Student: The target is the Transport-associated OB type 2 domain-containing protein from Chloroflexia bacterium.

Target sequence: MTVDGRLEGVQRYTIHGGSYARLFFSHADDPETIIQAQLPEESWDGNLEVGDRIVITYLLKTVMEIRRASADSTNT

Starting antibody Fv: VH: QVQLVQSGAEVKKPGASVKVSCKASGYTFTDYYHHWVRQAPGQGLEWMGYIYPKKGIIKYNEKFKGKATMTSDTSASTAYMELSSLRSDDTAVYYCARLDDSTYTFDYWGQGTTVTVSS VL: DIVMTQSPSTLSASVGDRVTITCKASQSIFDLVAWYQQKPGKAPKLLISDASSLESGVPSRFSGSGSGTEFTLTISSLQPDDFATYFCQQTLRGKATFGQGTKLEIK

This is the structural model for those sequences.
């Protein structure tokens, strides 16, 4: 299942040489609720900037990946 | 050691422009976001925007779109901010600061550049 | 936008006192708060990140705590060098949002 959203914050960190991030984002239909997920570097687009439109992939209630929304970028 | 050195104080008349420089040393300039923050006399800190030289990304606080222009010269490890059509309420100290993207905090700041706009 | 509200605006204290400065966020920002010290005529200096992580070289008398919407900066035994203005900052969103500042003065 995929959900459209917006990236609200990123913190990068390392554990035992692996690269990870805490990602803070909102769903497009609920922009005032901020959600946190932690992902390894391969599961999200590392070139995202805060404010970018994103697509969040869920398996059940778990965030599996976060990617840049398709090339149809809006003014933000 | 990490250091940001800004250009000197400026006194300008209304309608003029000013370009503030921020020279980085002690780190790889292009690996970091550089933000601009202003502080009007007796006031708090106000975020203006940032530049990320590695990817050529620039973002402005909407309040300063059309007022501020941020650029960089990667060969000189220097960020610039130009303020146009100066007014008396542009009088402030303008800081550049480096972003630590692990905590999203400003770990190093320039000394500040005072811009005074008076007739 | 997230609003950061500091209290008090001005605090008078003596050397050796324990002081506490509070910062409130208009919505939950988890632990994403930084604290800065600014002396007259100087740039701000980062003291604390992630609500409680002390920056390298900052004296251990400084500490931070809090999560969600309420955060505190504490100086356990005030020194002459600590009289300054203190700012909190939310670090959740890409645009920096600062509290209005707390001026710590000599009593």
């Amino acid at each position: 299942m995929t959900v459209d959203g917006r990236l609200e914050g990123v913190q990068r960190y390392t554990i035992h040489g692996g690269s990870y991030a805490r990602l803070f984002f909102s769903h497009a239909d609920d922009p005032e609720t901020i959600i946190q997920a932690q992902l390894p570097e391969e599961s999200w687009d590392g070139n995202l900037e805060v404010g970018d439109r994103i697509v969040i992939t869920y398996l059940l209630k778990t965030v599996m990946e976060i990617r840049r929304a398709s090339a149809d970028s809006t003014n933000t | 050691q990490v250091q940001l050195v800004q250009s000197g104080a400026e006194v300008k008349k209304p309608g003029a422009s000013v370009k503030v420089s921020c020279k980085a040393s002690g780190y790889t300039f292009t690996d970091y976001y550089h933000h601009w923050v202003r502080q009007a006399p007796g006031q708090g800190l106000e975020w203006m925007g940032y530049i990320y030289p590695k990817k050529g990304i620039i973002k402005y606080n909407e309040k300063f779109k059309g007022k501020a222009t941020m650029t960089s010269d990667t060969s000189a490890s220097t960020a610039y901010m130009e303020l146009s059509s100066l007014r008396s309420d542009d009088t402030a100290v303008y800081y550049c600061a480096r972003l630590d993207d692990s905590t999203y905090t400003f770990d190093y700041w320039g000394q500040g550049t005072t811009v005074t706009v008076s007739s | 936008d997230i609003v950061m509200t500091q209290s008090p605006s001005t605090l008078s204290a003596s050397v050796g006192d324990r002081v506490t400065i509070t910062c409130k966020a208009s919505q939950s920002i988890f632990d994403l708060v930084a604290w800065y010290q600014q002396k007259p005529g100087k740039a701000p200096k980062l003291l604390i990140s992630d609500a409680s992580s002390l920056e390298s070289g900052v004296p251990s008398r400084f500490s931070g705590s809090g999560s969600g919407t309420e955060f505190t900066l504490t100086i356990s035994s005030l020194q002459p060098d600590d009289f300054a203005t203190y700012f909190c900052q939310q670090t959740l969103r890409g645009k920096a949002t600062f509290g209005q500042g707390t001026k710590l003065e000599i009593k």

All structures and binding effects here are computed predictions, with no experiment to confirm them.

What does the first mutant, H:D101L/L:L92T, do?

Tutor: H: and L: mark the antibody's heavy and light chains, each numbered sequentially; target residues have no prefix. H:D101 forms a salt bridge with R12, and L:L92 packs against F24 and I34. The mutant is predicted to bind worse than the start, which remains the parent sequence. It has no reliable pose, plausibly because it gives up both a charge pair and hydrophobic surface.

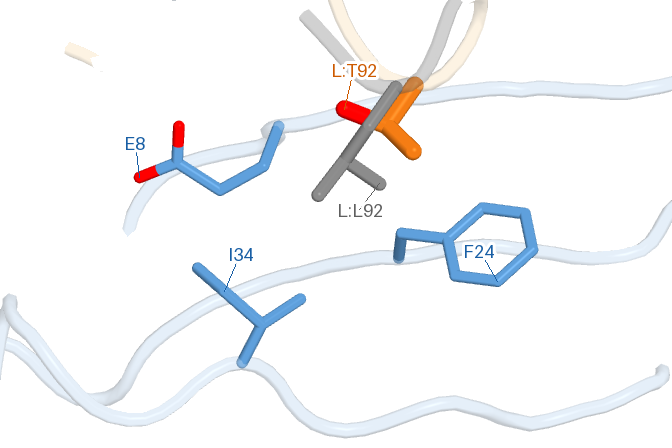
L:L92T is overlaid on the parent pose near E8, F24 and I34, with the old side chain gray, the new one orange and target residues blue. In every panel, a dashed line is a polar contact in that particular model; only those that persist from model to model count as bonds in the text.

Student: What about H:I57W/L:L92R/L:R93G?

Tutor: H:I57 rests against E49, L:L92 covers F24 and I34, and L:R93 pairs with E8. By the model, this mutant is less likely to bind. Its placement is uncertain, but putting a charge on a hydrophobic patch while deleting a salt bridge could explain the result.

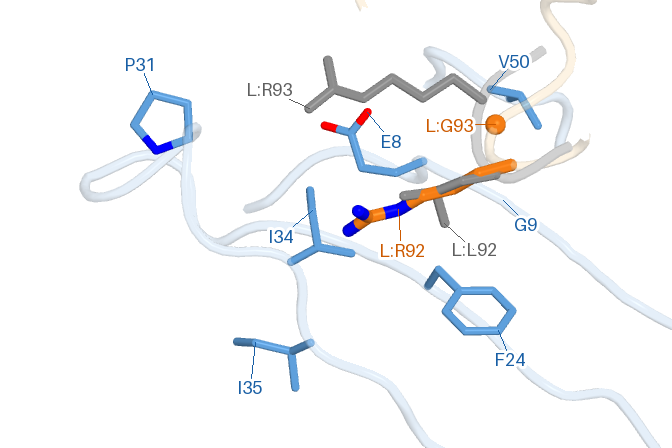
L:L92R/L:R93G is overlaid on the parent pose beside E8, F24 and I34.

Student: How does H:S102G/L:F30P/L:D31F fare?

Tutor: H:S102 grazes Q11 and R12, L:F30 lies against F24, I34 and Q36, and L:D31 makes a salt bridge with R22. Predicted binding is worse, and no clear complex emerges. Proline probably cannot replace the broad aromatic face, and phenylalanine offers R22 no countercharge.

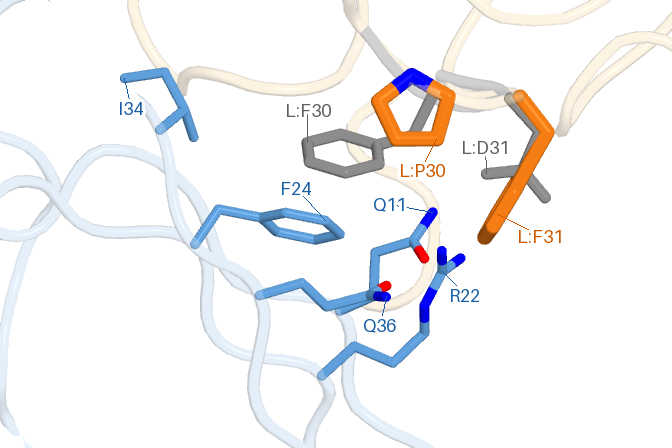
L:F30P/L:D31F is superimposed on the parent pose near R22, F24, I34 and Q36.

Student: And H:S102E/L:D50G/L:G94P?

Tutor: L:D50 hydrogen-bonds to Q11. The others make only glancing contact, H:S102 with Q11 and R12, and L:G94 with E8 and V50. The model expects worse binding. Without a dependable pose, I can only suggest that the lost hydrogen bond or proline's restricted backbone matters.

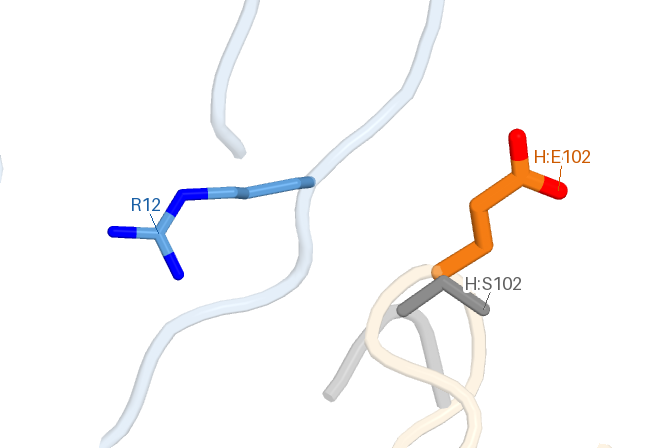
H:S102E is shown with R12.

Student: What happens with H:D101P/H:S102R/H:Y104R?

Tutor: All sit in CDR-H3, where H:D101 pairs with R12, H:S102 skims Q11 and R12, and H:Y104 brushes V10 and V50. This mutant is predicted to bind worse and cannot be placed reliably. Removing an acid and adding two arginines may make the loop repel R12.

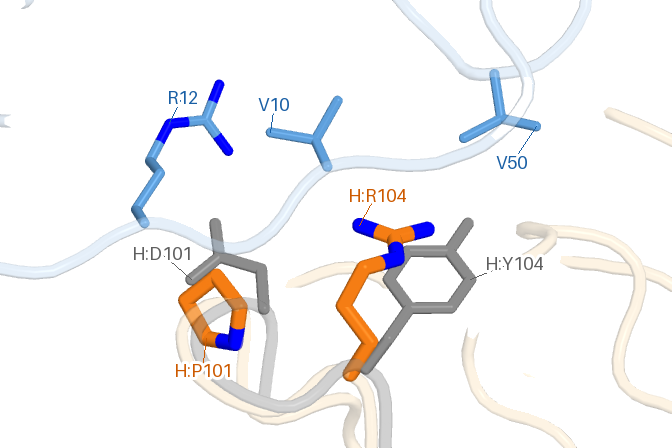
H:D101P/H:Y104R is laid over the parent pose near V10, R12 and V50.

Student: What does H:S102N/L:G94S change?

Tutor: Both original residues touch lightly, H:S102 at Q11 and R12, and L:G94 at E8 and V50. Binding is less likely, by the model, with no settled pose. Those faint contacts do not explain why.

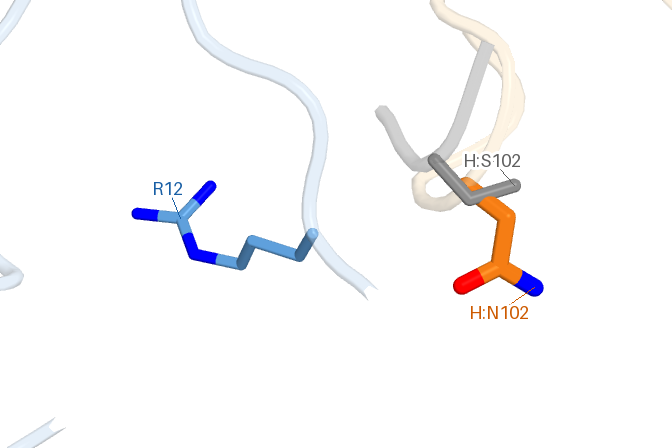
H:S102N is overlaid on the parent pose beside R12.

Student: How about H:I57L/L:D50R/L:G94A?

Tutor: H:I57 packs against E49, L:D50 bonds to Q11, and L:G94 just reaches E8 and V50. The prediction is for worse binding. The geometry is unresolved, though the new arginine may sit poorly near the positive R22. Every mutant replacing L:G94 so far scores below the parent sequence, but none isolates that position.

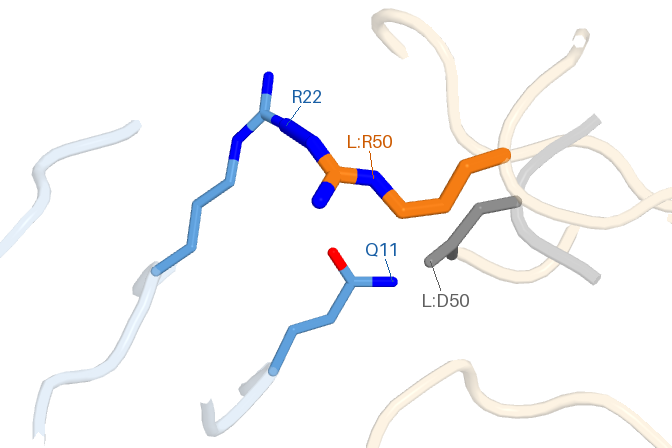
L:D50R appears with Q11 and R22.

Student: And L:L32H/L:D50N?

Tutor: L:L32 sits against Q11 and F24, while L:D50 hydrogen-bonds to Q11. The pair is predicted to bind worse, leaving the start as the parent sequence. No trustworthy pose results. Histidine may be too polar here, and neutral asparagine may be a weaker partner for Q11.

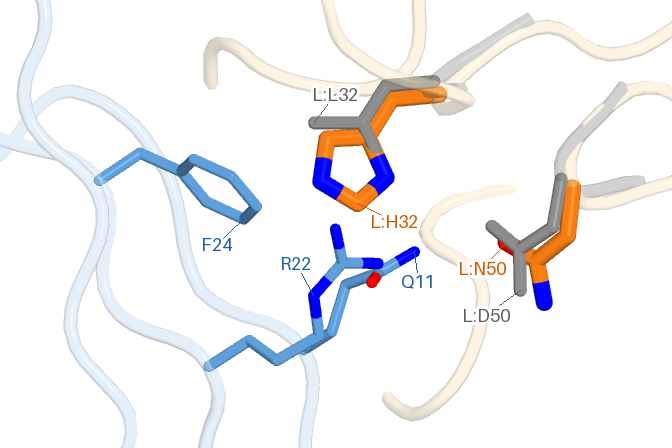
L:L32H/L:D50N is superimposed on the parent pose near Q11, R22 and F24.

Student: What does L:V33L/L:T91Q do?

Tutor: Neither L:V33 in CDR-L1 nor L:T91 in CDR-L3 touches the target consistently. The mutant is predicted to bind far better and becomes the parent sequence. The new residues also lack steady contact, but H:Y104 now packs against G9 and V10, and L:R93 hydrogen-bonds to the backbone of P31. The larger side chains may reposition the loops from within the antibody, though their contributions cannot be separated.

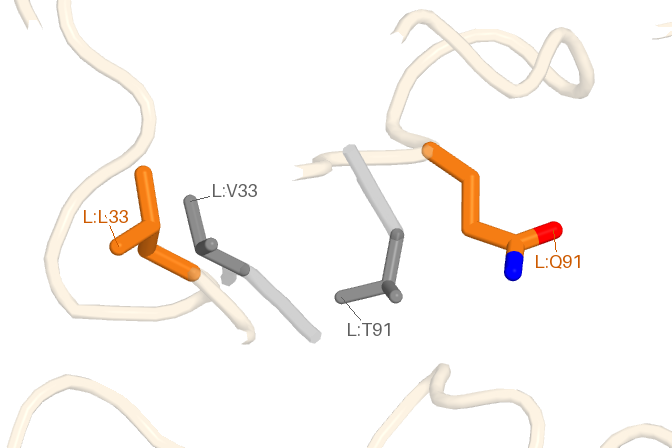
L:V33L/L:T91Q is shown with no target residue close enough to draw.

Student: What about H:K54G/H:L99F/L:K95L?

Tutor: These lie in CDR-H2, CDR-H3 and CDR-L3, all without lasting target contact. By the model, this mutant is more likely to bind, so its mutations join the parent sequence. The replacements make no steady contact either. Elsewhere, H:D101 gains packing against R12, while H:Y104 loses it against G9. Altered loop support or reduced positive charge might help, but the contacts leave the cause open.

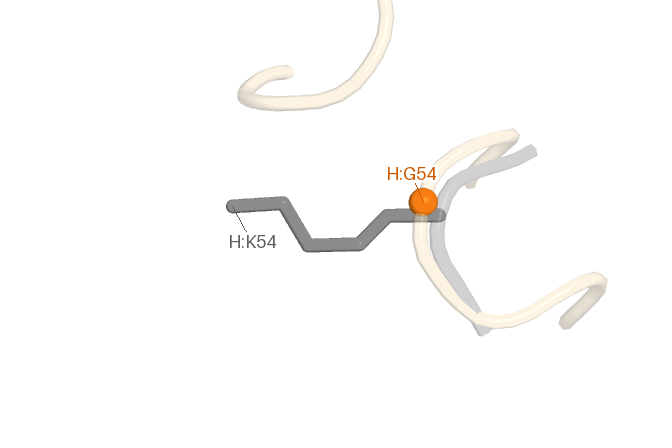
H:K54G is shown with no target residue within drawing range.

Student: How does H:D101W/L:F30L fare?

Tutor: H:D101 now holds R12 through a salt bridge, packing and a hydrogen bond between backbones. L:F30 spans F24, I34, I35 and Q36. Predicted binding is far worse, with no credible pose. Tryptophan cannot supply the charge, and leucine probably covers less of the patch.

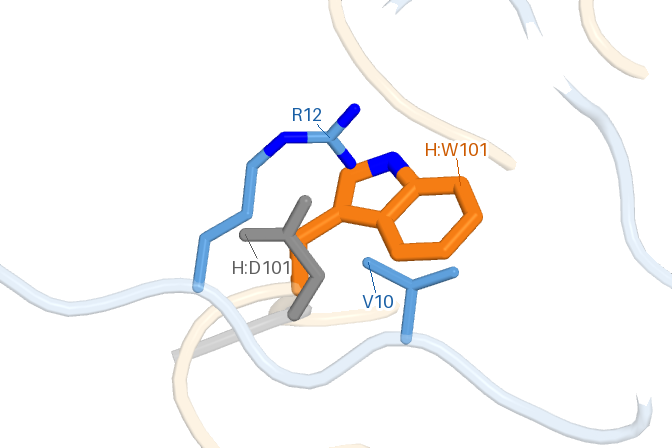
H:D101W is overlaid on the parent pose near V10 and R12.

Student: And H:I57R/L:Q27N/L:R93Q?

Tutor: H:I57 leans on E49, and L:Q27 grazes E32 and I34. L:R93, although near the like-charged R6, makes a salt bridge and a backbone hydrogen bond with E8, packs against E8 and I34, and bonds to the backbones of P31 and E32. The model finds this mutant far less likely to bind and cannot place it firmly. Disrupting that arginine's network is a plausible cause, though the other mutations may contribute.

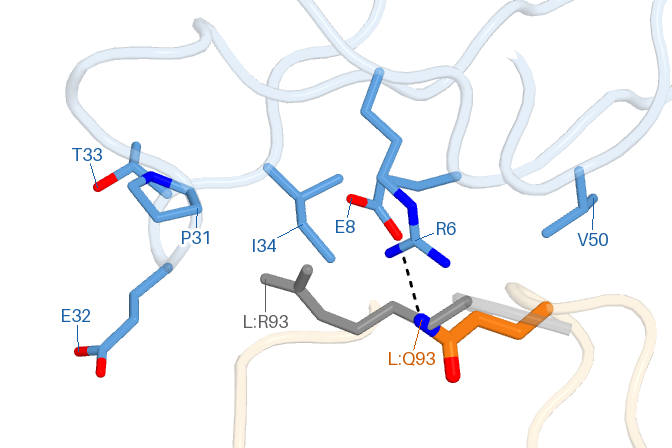
L:R93Q is shown among R6, E8, P31, E32 and I34.

Student: What happens with H:Y33I/L:L32F?

Tutor: H:Y33 hydrogen-bonds to E49, and L:L32 packs against F24. The mutant is predicted to bind much worse. Its pose is uncertain, but isoleucine has no hydroxyl for E49, and phenylalanine may crowd F24.

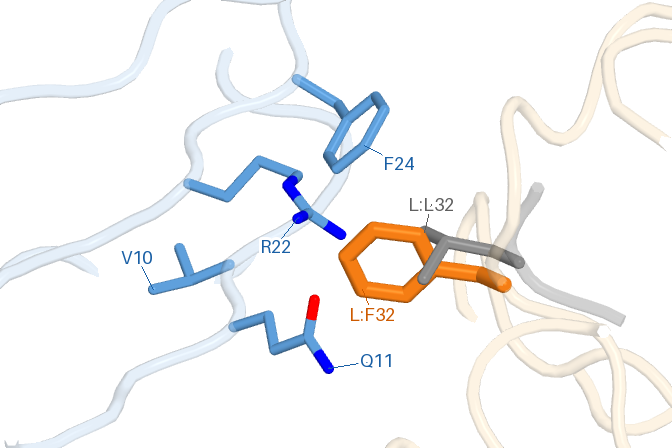
L:L32F appears beside V10, Q11, R22 and F24.

Student: What does H:Y52F/H:Y104F/L:L32V do?

Tutor: H:Y52 brushes E49, and L:L32 meets F24. H:Y104 packs against V10 and Q11 and hydrogen-bonds to the V10 backbone. Binding is far less likely, by the model. H:F104 packs against G9, V10, Q11 and F24 but lacks the hydrogen bond. L:V32 still meets F24, and H:F52 has no steady contact. H:D101 also loses its packing and backbone bond with R12. The H:Y104 hydroxyl may therefore help position CDR-H3, although no mutant isolates it.

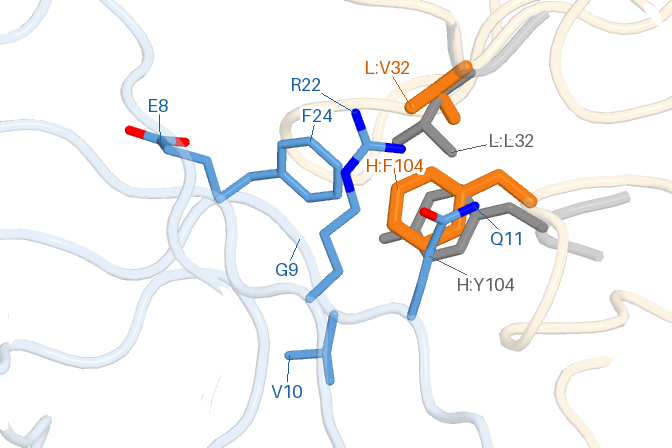
H:Y104F/L:L32V is shown with G9, V10, Q11 and F24.

Student: How about L:D31E/L:L32F/L:L92F?

Tutor: L:D31 pairs with R22, both leucines touch F24, and L:L92 also reaches I34. The model predicts far worse binding and gives no convincing pose. Each mutation keeps the general chemistry but adds size, so together they may overfill the space around F24.

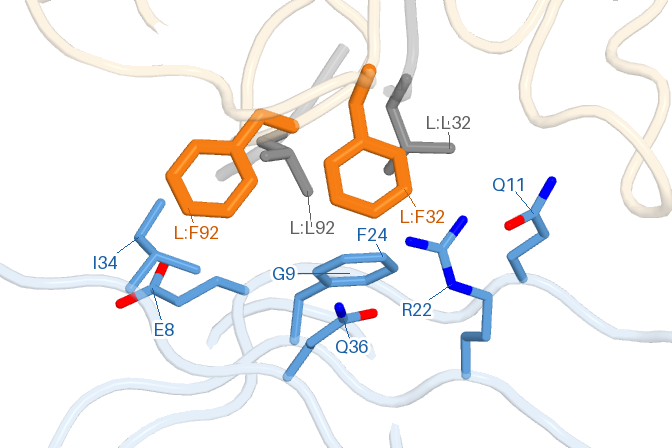
L:L32F/L:L92F is laid over the parent pose near Q11, R22, F24 and I34.

Student: Which design is best overall?

Tutor: The one carrying L:V33L/L:T91Q and H:K54G/H:L99F/L:K95L. It is predicted to bind far better than the start, with a confidently modeled interface.

Final sequence: VH: QVQLVQSGAEVKKPGASVKVSCKASGYTFTDYYHHWVRQAPGQGLEWMGYIYPGKGIIKYNEKFKGKATMTSDTSASTAYMELSSLRSDDTAVYYCARFDDSTYTFDYWGQGTTVTVSS VL: DIVMTQSPSTLSASVGDRVTITCKASQSIFDLLAWYQQKPGKAPKLLISDASSLESGVPSRFSGSGSGTEFTLTISSLQPDDFATYFCQQQLRGLATFGQGTKLEIK

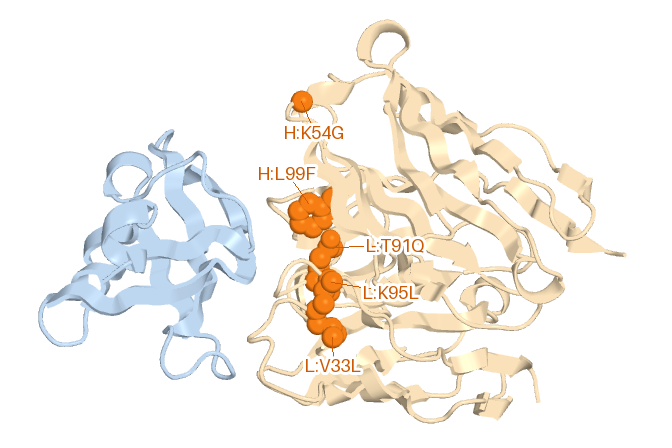
The whole final complex has the target pale blue, the binder pale orange and the side chains that differ from the start as orange spheres.

Student: What does this target want from a binder?

Tutor: The predictions favor matched charges: aspartates at H:D101 and L:D31 for R12 and R22, arginine at L:R93 for E8, and lysine at H:K55 for E49. They favor a fitted hydrophobic cover over the F24 and I34 patch, from the aromatic L:F30 and the leucines L:L32 and L:L92, with H:I57 packing against E49. Polar residues add hydrogen bonds: H:Y33 to E49, H:Y104 to the V10 backbone, and L:D50 and H:S102 to Q11.

Because the mutations come in groups, these individual preferences are inferences. Still, the predictions argue against removing charge pairs or bonding hydroxyls, and against adding bulk or polarity around F24. They favor keeping the contact residues and varying the loop positions that may support them.